An arginine on a loop marks one side of this site on a bacterial acetyltransferase, which also takes in a short strand and a helix bearing aromatic, aliphatic and basic side chains. The binder is a nanobody (VHH). All structures and binding effects described here are computed, and none is measured.

Target sequence: MDWQYENGRIYSTDENGELMCEATFIRKENGEMDIDHTYVNPVLRGQGVAAQMMEVVAEYFRKEQLKTTATCSYANIWLKRHEKLYPDILSEDTSDQAVACKIDGKH

Starting nanobody: EVQLVESGGGLVQPGGSLTLSCAASGFTISNYVMAWYRQAPGKKRELVAYIDPDGNIDYMKSVKGRFTISRDNAKNSVYLQMNSLRAEDTAVYYCAAIDAERSLDYWGQGTLVTVSS

In silico complex, binder last:
């Protein structure tokens, strides 16, 4: 996939400009990042694109010497599952935040 | 309509045990990463444990060895067995279902666990 890098955003589009996947992150007051949103277009479902995207994001943070938390629940769990591979990008703040998505879980 | 409903919270003394349950409706949990999060007063919400569709499990360091997550796909439910409870485990516990392929997550309303003498 062709990755595009913008301030606070890493994403990919198809040839028609349709958004295929996206991770967003914000800079916190302490200078560290928080991954607050991830998206994968349903047409890519079942192809491992979310994991591929998280690898790209993690490598970007490593290259930039940035540390992160994640309020996005997928990213939160992904970072925990890969903490032995990416300990250098994990925030020393031991309290992670996740965005609550209440009972309206329509797809 | 999608719902996750936690139950089993309550008041317990240090060293005690509780079992939390999370019942899902409106979707089948079998293809989701199921997780428990908790939020103590004045603190940020933190991941406690997860169990993925393949049965891989992990825990936060402070609860490993004391807590056990499990899933029962036939009952569409997930559980957190909490043993050797400590005051610092006092929190509202939330059940979550995570499907990053659609960038959706579902959360319950939470169940309060208070560990106090």
């Amino acid at each position: 996939m062709d990755w595009q890098y913008e301030n606070g955003r890493i994403y990919s589009t198809d040839e028609n400009g349709e958004l295929m996947c996206e991770a967003t992150f914000i800079r916190k007051e302490n200078g560290e990042m928080d991954i607050d949103h991830t998206y994968v277009n349903p047409v890519l479902r079942g192809q491992g694109v979310a994991a591929q995207m998280m690898e790209v994001v993690a490598e970007y943070f490593r290259k930039e010497q940035l540390k992160t938390t994640a309020t996005c629940s997928y990213a939160n769990i992904w970072l925990k599952r890969h903490e032995k591979l990416y300990p250098d990008i994990l925030s020393e703040d031991t309290s992670d935040q996740a965005v609550a998505c209440k009972i309206d879980g329509k797809h | 309509e999608v719902q996750l409903v936690e139950s089993g919270g309550g008041l317990v003394q240090p060293g005690g045990s509780l079992t939390l349950s999370c019942a899902a409706s409106g979707f089948t949990i079998s293809n989701y990463v199921m997780a428990w999060y908790r939020q103590a007063p004045g603190k940020k919400r933190e991941l406690v444990a997860y169990i993925d569709p393949d049965g891989n499990i992990d825990y936060m360091k402070s609860v490993k060895g004391r807590f056990t997550i499990s899933r029962d796909n036939a009952k569409n439910s997930v559980y957190l067995q909490m043993n050797s409870l400590r005051a610092e485990d006092t929190a509202v516990y939330y059940c979550a279902a995570i499907d990053a392929e659609r960038s959706l997550d579902y959360w319950g309303q939470g169940t309060l666990v208070t560990v106090s003498s």

Residues are numbered sequentially along each chain, not by an antibody scheme.

## Round 1: position 102

Swapping Arg102 to Leu in CDR3 gives a large predicted gain. The arginine lies against the target's Arg45, placing like charges together. Leucine keeps that contact without the charge and also meets target Val40 and Pro42. The nanobody shifts: its Asp99 forms a salt bridge with Arg45, and its Glu101 hydrogen bonds to the backbone of target Gly46. Reduced repulsion and better nonpolar packing probably both contribute. This variant becomes the working design.

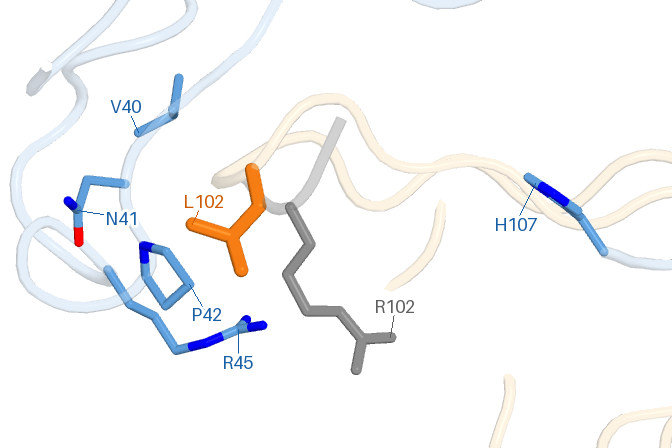
Arg102 to Leu, with the old side chain in gray, the new one in orange, and target residues including Val40, Pro42 and Arg45 in blue. The close-ups each come from a single predicted structure, whose polar contacts are dashed; the discussion ignores those that don't recur across predictions.

## Round 2: position 101

With Glu101 to Arg in CDR3, computed binding goes down sharply. The glutamate hydrogen bonds to the backbone of target Gly46, whereas the arginine variant cannot be placed reliably on the target. Returning a positive charge to the neighborhood of target Arg45 is a likely cause. Glu101 stays.

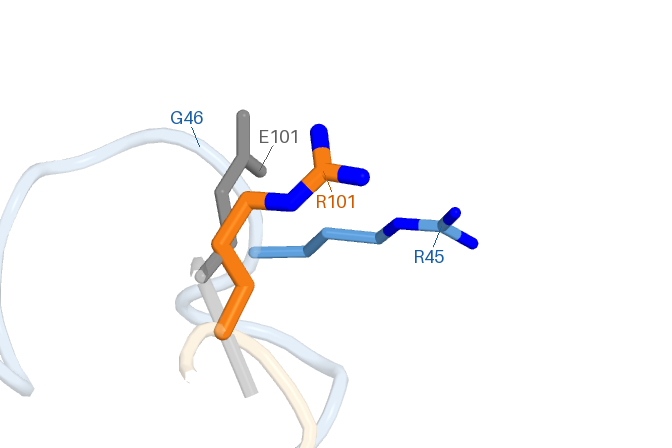
Glu101 to Arg, shown with target Arg45 and Gly46.

## Round 3: position 102

Changing Leu102 to Val lowers predicted affinity. Valine still touches target Val40 and Arg45 but no longer reaches Pro42, and binder Tyr37 loses its packing against target Asn76. The shorter side chain appears to cover this patch less fully, so leucine is retained.

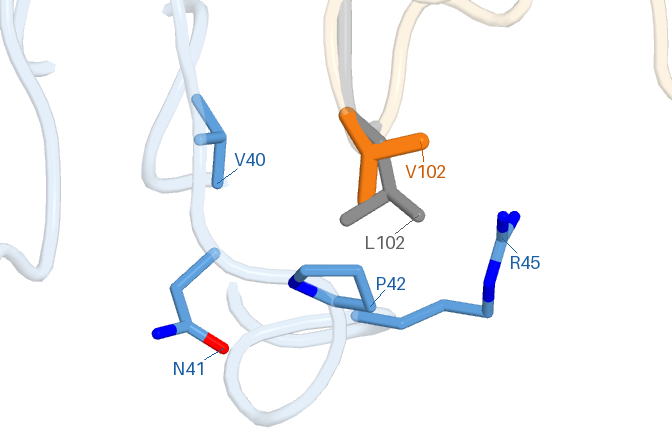
Leu102 to Val beside target Val40, Asn41, Pro42 and Arg45.

## Round 4: position 103

Ser103 to Gly, also in CDR3, brings a predicted loss. Serine hydrogen bonds to both the backbone and side chain of target Thr38 and rests against Tyr74. Glycine only grazes these residues, and the nanobody moves. Losing the hydroxyl, perhaps together with added loop flexibility, plausibly accounts for the result. The swap is dropped.

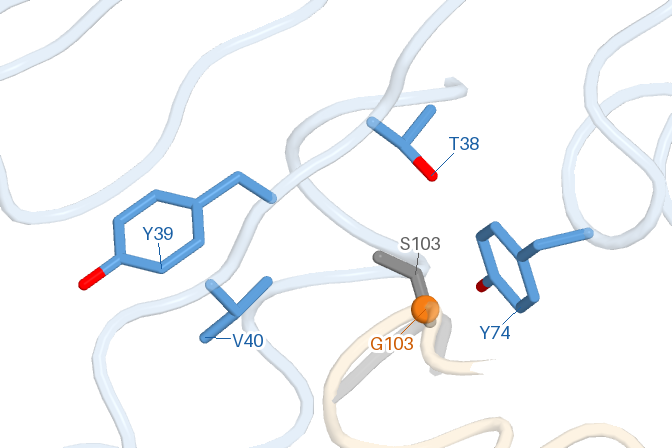
Ser103 to Gly with target Thr38, Tyr39, Val40 and Tyr74.

## Round 5: position 106

After Tyr106 to Asn at the end of CDR3, predicted affinity is much lower. Neither residue makes lasting contact with the target, so direct contacts do not explain this. The binder does shift, parting its Asp99 from target Arg45 and its Leu102 from target Val40. The tyrosine may support the shape of the loop, and it remains in place.

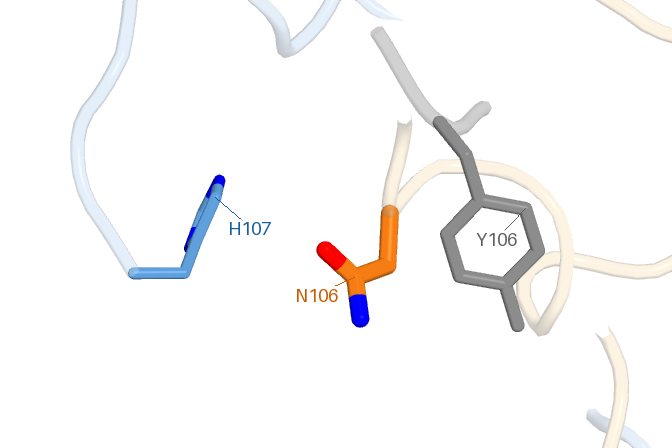
Tyr106 to Asn, with target His107 in view.

## Round 6: position 105

Swapping Asp105 to Leu in CDR3 causes a large predicted loss. Aspartate hydrogen bonds to Ser73 on the target helix, which a leucine side chain cannot do. No dependable bound arrangement emerges for the variant, so the need for a polar group here is an inference. The working design keeps Asp105.

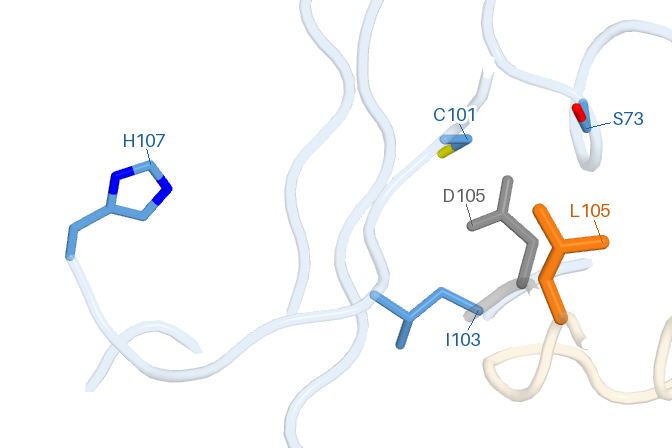
Asp105 to Leu with target Ser73, Cys101, Ile103 and His107.

## Round 7: position 104

With Leu104 to Tyr in CDR3, computed binding goes up. Leucine has no consistent partner on the target, and tyrosine only brushes Arg45. Elsewhere, packing is lost between binder Tyr50 and target Arg81, and between binder Asp105 and target Ser73. These contacts offer no clear reason for the improvement. Tyr104 joins the working design.

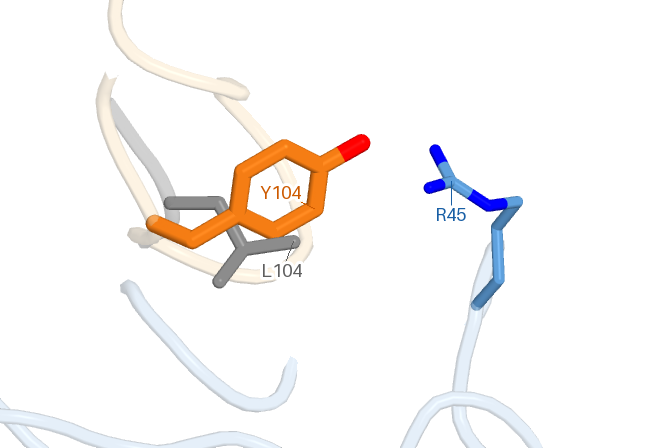
Leu104 to Tyr near target Arg45.

## Round 8: position 102

Leu102 to Trp sends computed binding steeply down. Where leucine spans target Val40, Pro42 and Arg45, tryptophan meets only Arg45. The nanobody is displaced, and its Asp99 loses the salt bridge to that arginine. The indole ring seems too bulky for this spot, and the swap is set aside.

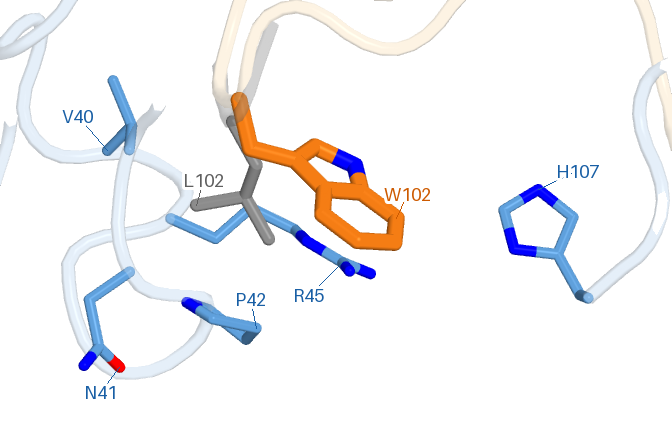
Leu102 to Trp among target residues including Val40, Pro42 and Arg45.

## Round 9: position 99

Changing Asp99 to Asn in CDR3 leaves predicted affinity far lower. The salt bridge with target Arg45 disappears, and asparagine finds no stable partner. As the binder shifts, its Leu102 and Ser103 also lose contacts with the target strand. Because asparagine is nearly the same size as aspartate, the missing charge is the likeliest cause. Asp99 is kept.

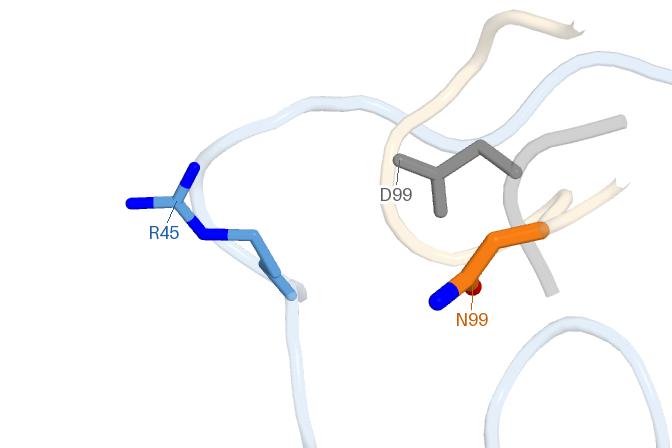
Asp99 to Asn, shown with target Arg45.

## Round 10: position 105

Asp105 to Thr produces a predicted loss. Threonine preserves the hydrogen bond to target Ser73 and packs against it, while binder Ile98 loses contact with that serine. The setback is smaller than with leucine, which suggests that the hydrogen bond helps but that aspartate's charge or shape adds something more. The working design is unchanged.

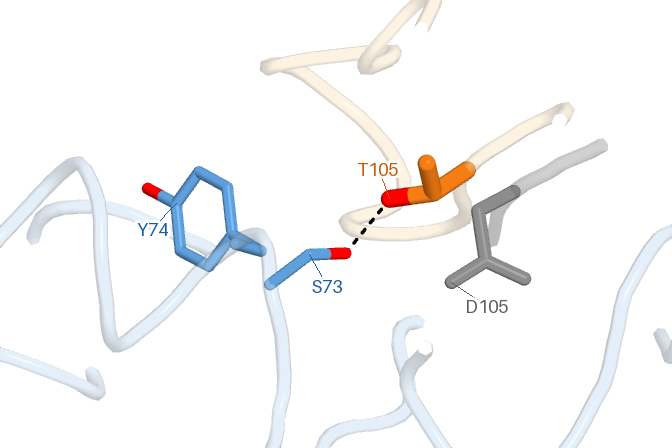
Asp105 to Thr beside target Ser73 and Tyr74.

## Round 11: position 99

With Asp99 to Thr, computed binding goes down by a wide margin. Threonine is neutral and cannot replace the salt bridge to target Arg45. The variant's placement is too uncertain to describe new contacts, but the outcome agrees with the asparagine result in pointing to charge. Aspartate stays.

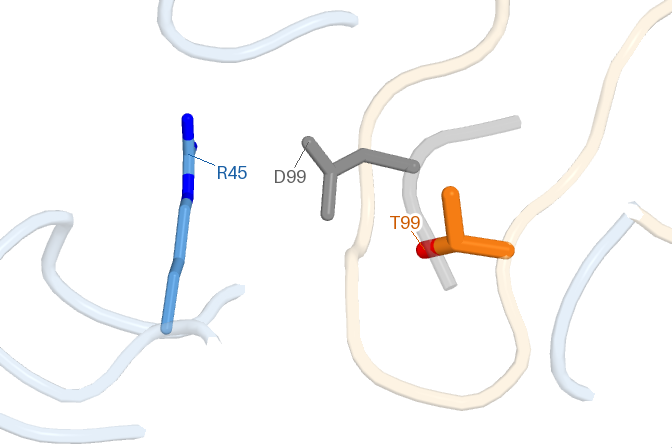
Asp99 to Thr, with target Arg45 alongside.

## Round 12: position 52

Swapping Asp52 to Trp in CDR2 yields a predicted gain. Aspartate forms a salt bridge with target Arg81, whereas tryptophan lies across Ile77, Trp78 and Arg81 on the helix. The nanobody resettles so that its Asp54 takes over the salt bridge, and its Tyr50 packs against Arg81 and hydrogen bonds to that residue's backbone. The design thus appears to bury more surface while preserving the charge pairing. Trp52 is carried forward.

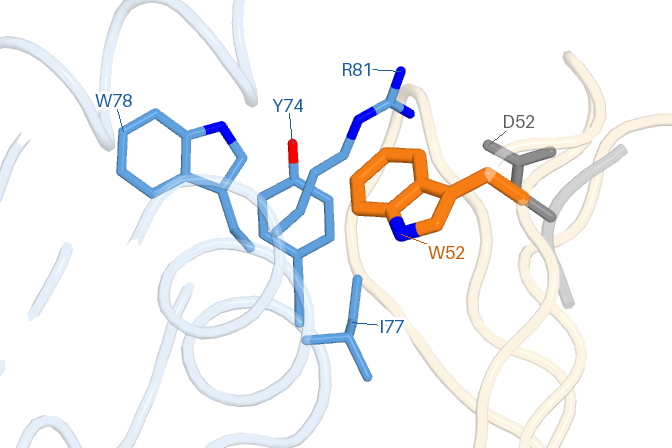
Asp52 to Trp with target Tyr74, Ile77, Trp78 and Arg81.

## Round 13: position 99

Asp99 to Thr, now made with Trp52 present, again gives a large predicted loss. The salt bridge to target Arg45 gives way to a glancing contact with Tyr74. The binder shifts, breaking hydrogen bonds from its Tyr37 to target Asn76 and from its Tyr50 to target Arg81. The added CDR2 packing does not seem to compensate for the lost charge, and Asp99 remains.

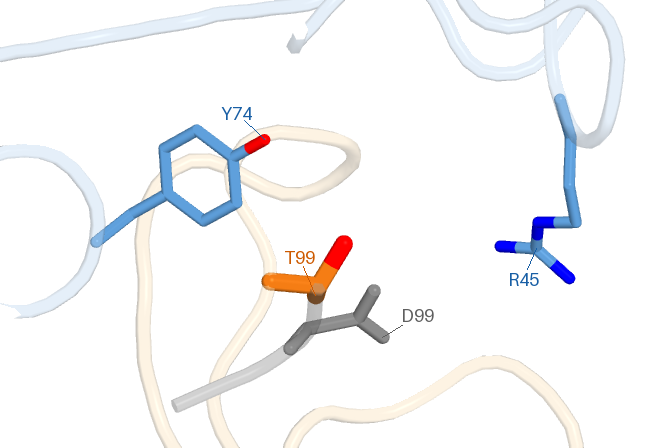
Asp99 to Thr, shown with target Arg45 and Tyr74.

## Round 14: position 102

After Leu102 to Tyr, predicted affinity is much lower. Tyrosine keeps contact with target Pro42 and Arg45 and adds a hydrogen bond to the arginine, but it loses Val40. As with tryptophan, an aromatic ring seems to fit this patch poorly. The working design retains leucine.

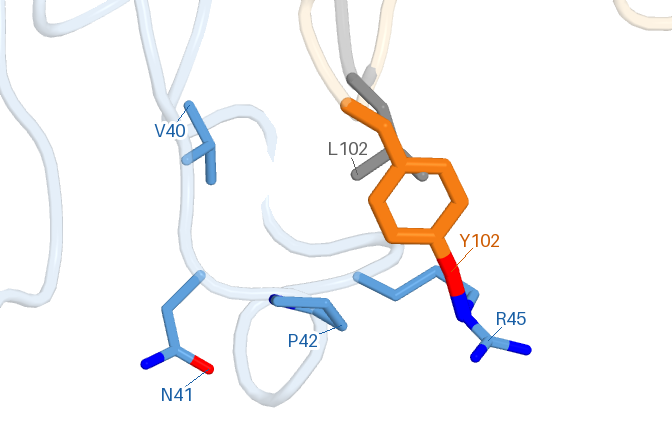
Leu102 to Tyr beside target Val40, Asn41, Pro42 and Arg45.

## Round 15: position 54

Changing Asp54 to Glu in CDR2 leaves computed binding about the same. Both acids form a salt bridge with target Arg81, whose long, flexible side chain can probably accommodate the extra methylene. With no clear advantage, the swap is not adopted.

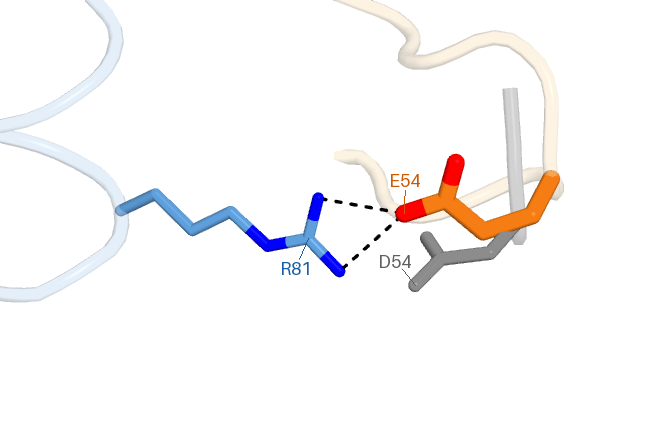
Asp54 to Glu next to target Arg81.

## Round 16: position 98

Ile98 to Leu in CDR3 lowers predicted affinity. Both isomers touch target Ser73, Tyr74 and Ile77, so their partners alone do not explain the difference. Isoleucine's branching may suit the helix surface better, and the variant also loses packing between binder Asp58 and target Lys80. Ile98 stays.

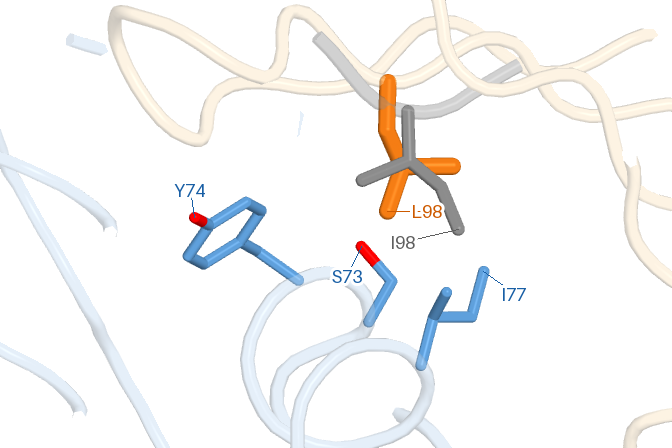
Ile98 to Leu against target Ser73, Tyr74 and Ile77.

## Round 17: position 102

With Leu102 to Gly, computed binding goes down. Packing against target Val40, Pro42 and Arg45 vanishes. The glycine backbone hydrogen bonds to target Thr38 instead, while binder Ser103 loses its own bond to that residue. The penalty is milder than for the aromatic swaps, suggesting that a gap is tolerated better than excess bulk. Leucine is kept.

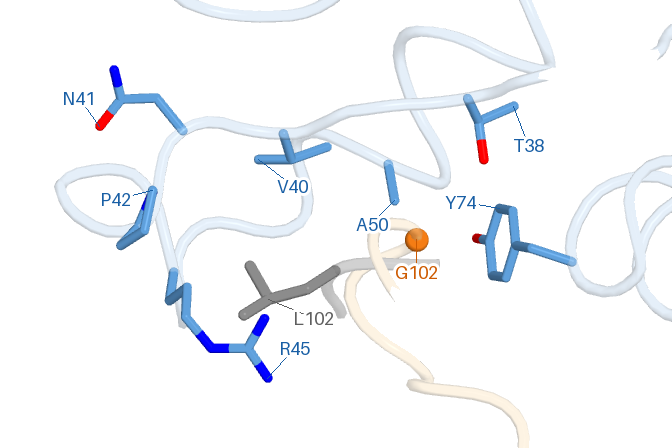
Leu102 to Gly among target residues including Thr38, Val40, Pro42 and Arg45.

## Round 18: position 101

Swapping Glu101 to Asp leaves predicted affinity essentially unchanged. In the working design, glutamate forms a salt bridge with target Arg45 and a hydrogen bond to the Gly46 backbone, while the shorter aspartate simply rests against Arg45. Together with the arginine result, this suggests that charge matters more here than those particular bonds. Glu101 remains.

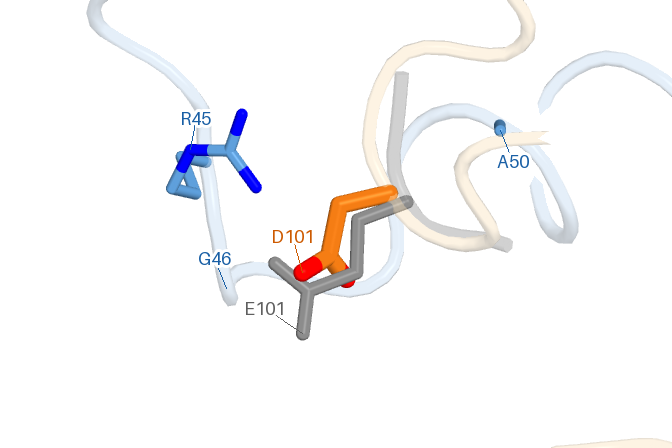
Glu101 to Asp with target Arg45, Gly46 and Ala50.

## The resulting design

The best design in the series combines Arg102 to Leu, Leu104 to Tyr and Asp52 to Trp, and its predicted affinity is far higher than that of the starting nanobody.

Final sequence: EVQLVESGGGLVQPGGSLTLSCAASGFTISNYVMAWYRQAPGKKRELVAYIWPDGNIDYMKSVKGRFTISRDNAKNSVYLQMNSLRAEDTAVYYCAAIDAELSYDYWGQGTLVTVSS

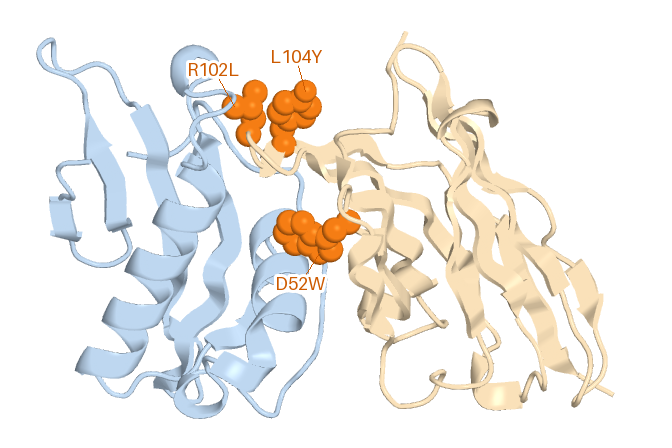
The whole final complex, with the target in pale blue, the binder in pale orange, and side chains that differ from the start as orange spheres.

## What the predictions favor

Around target Arg45, the predictions favor an acidic CDR3, with aspartate at binder position 99 and either acid at 101. Position 102 does best with leucine, a medium-sized aliphatic residue that covers target Val40, Pro42 and Arg45. Binder Ser103 and Asp105 supply short polar side chains for hydrogen bonds to target Thr38 and Ser73. Tyrosine is preferred at binder positions 104 and 106, despite little or no direct contact.

Along the target helix, the favored pattern is nonpolar packing bordered by acids. Binder Val33, Leu47, Tyr50, Trp52 and Ile98 gather around target Ile77, and either acid at position 54 pairs with target Arg81. Binder Asp58 pairs with target Lys80, and binder Tyr37 hydrogen bonds to target Asn76. Of these positions, only 52, 54 and 98 are tested by swaps.

The predictions weigh most heavily against arginine at binder position 101 or 102, a neutral residue at 99, an aromatic ring at 102, leucine at 105 and asparagine at 106. Shrinking 102 or 103, or placing leucine at 98 or threonine at 105, carries a smaller but clear predicted cost.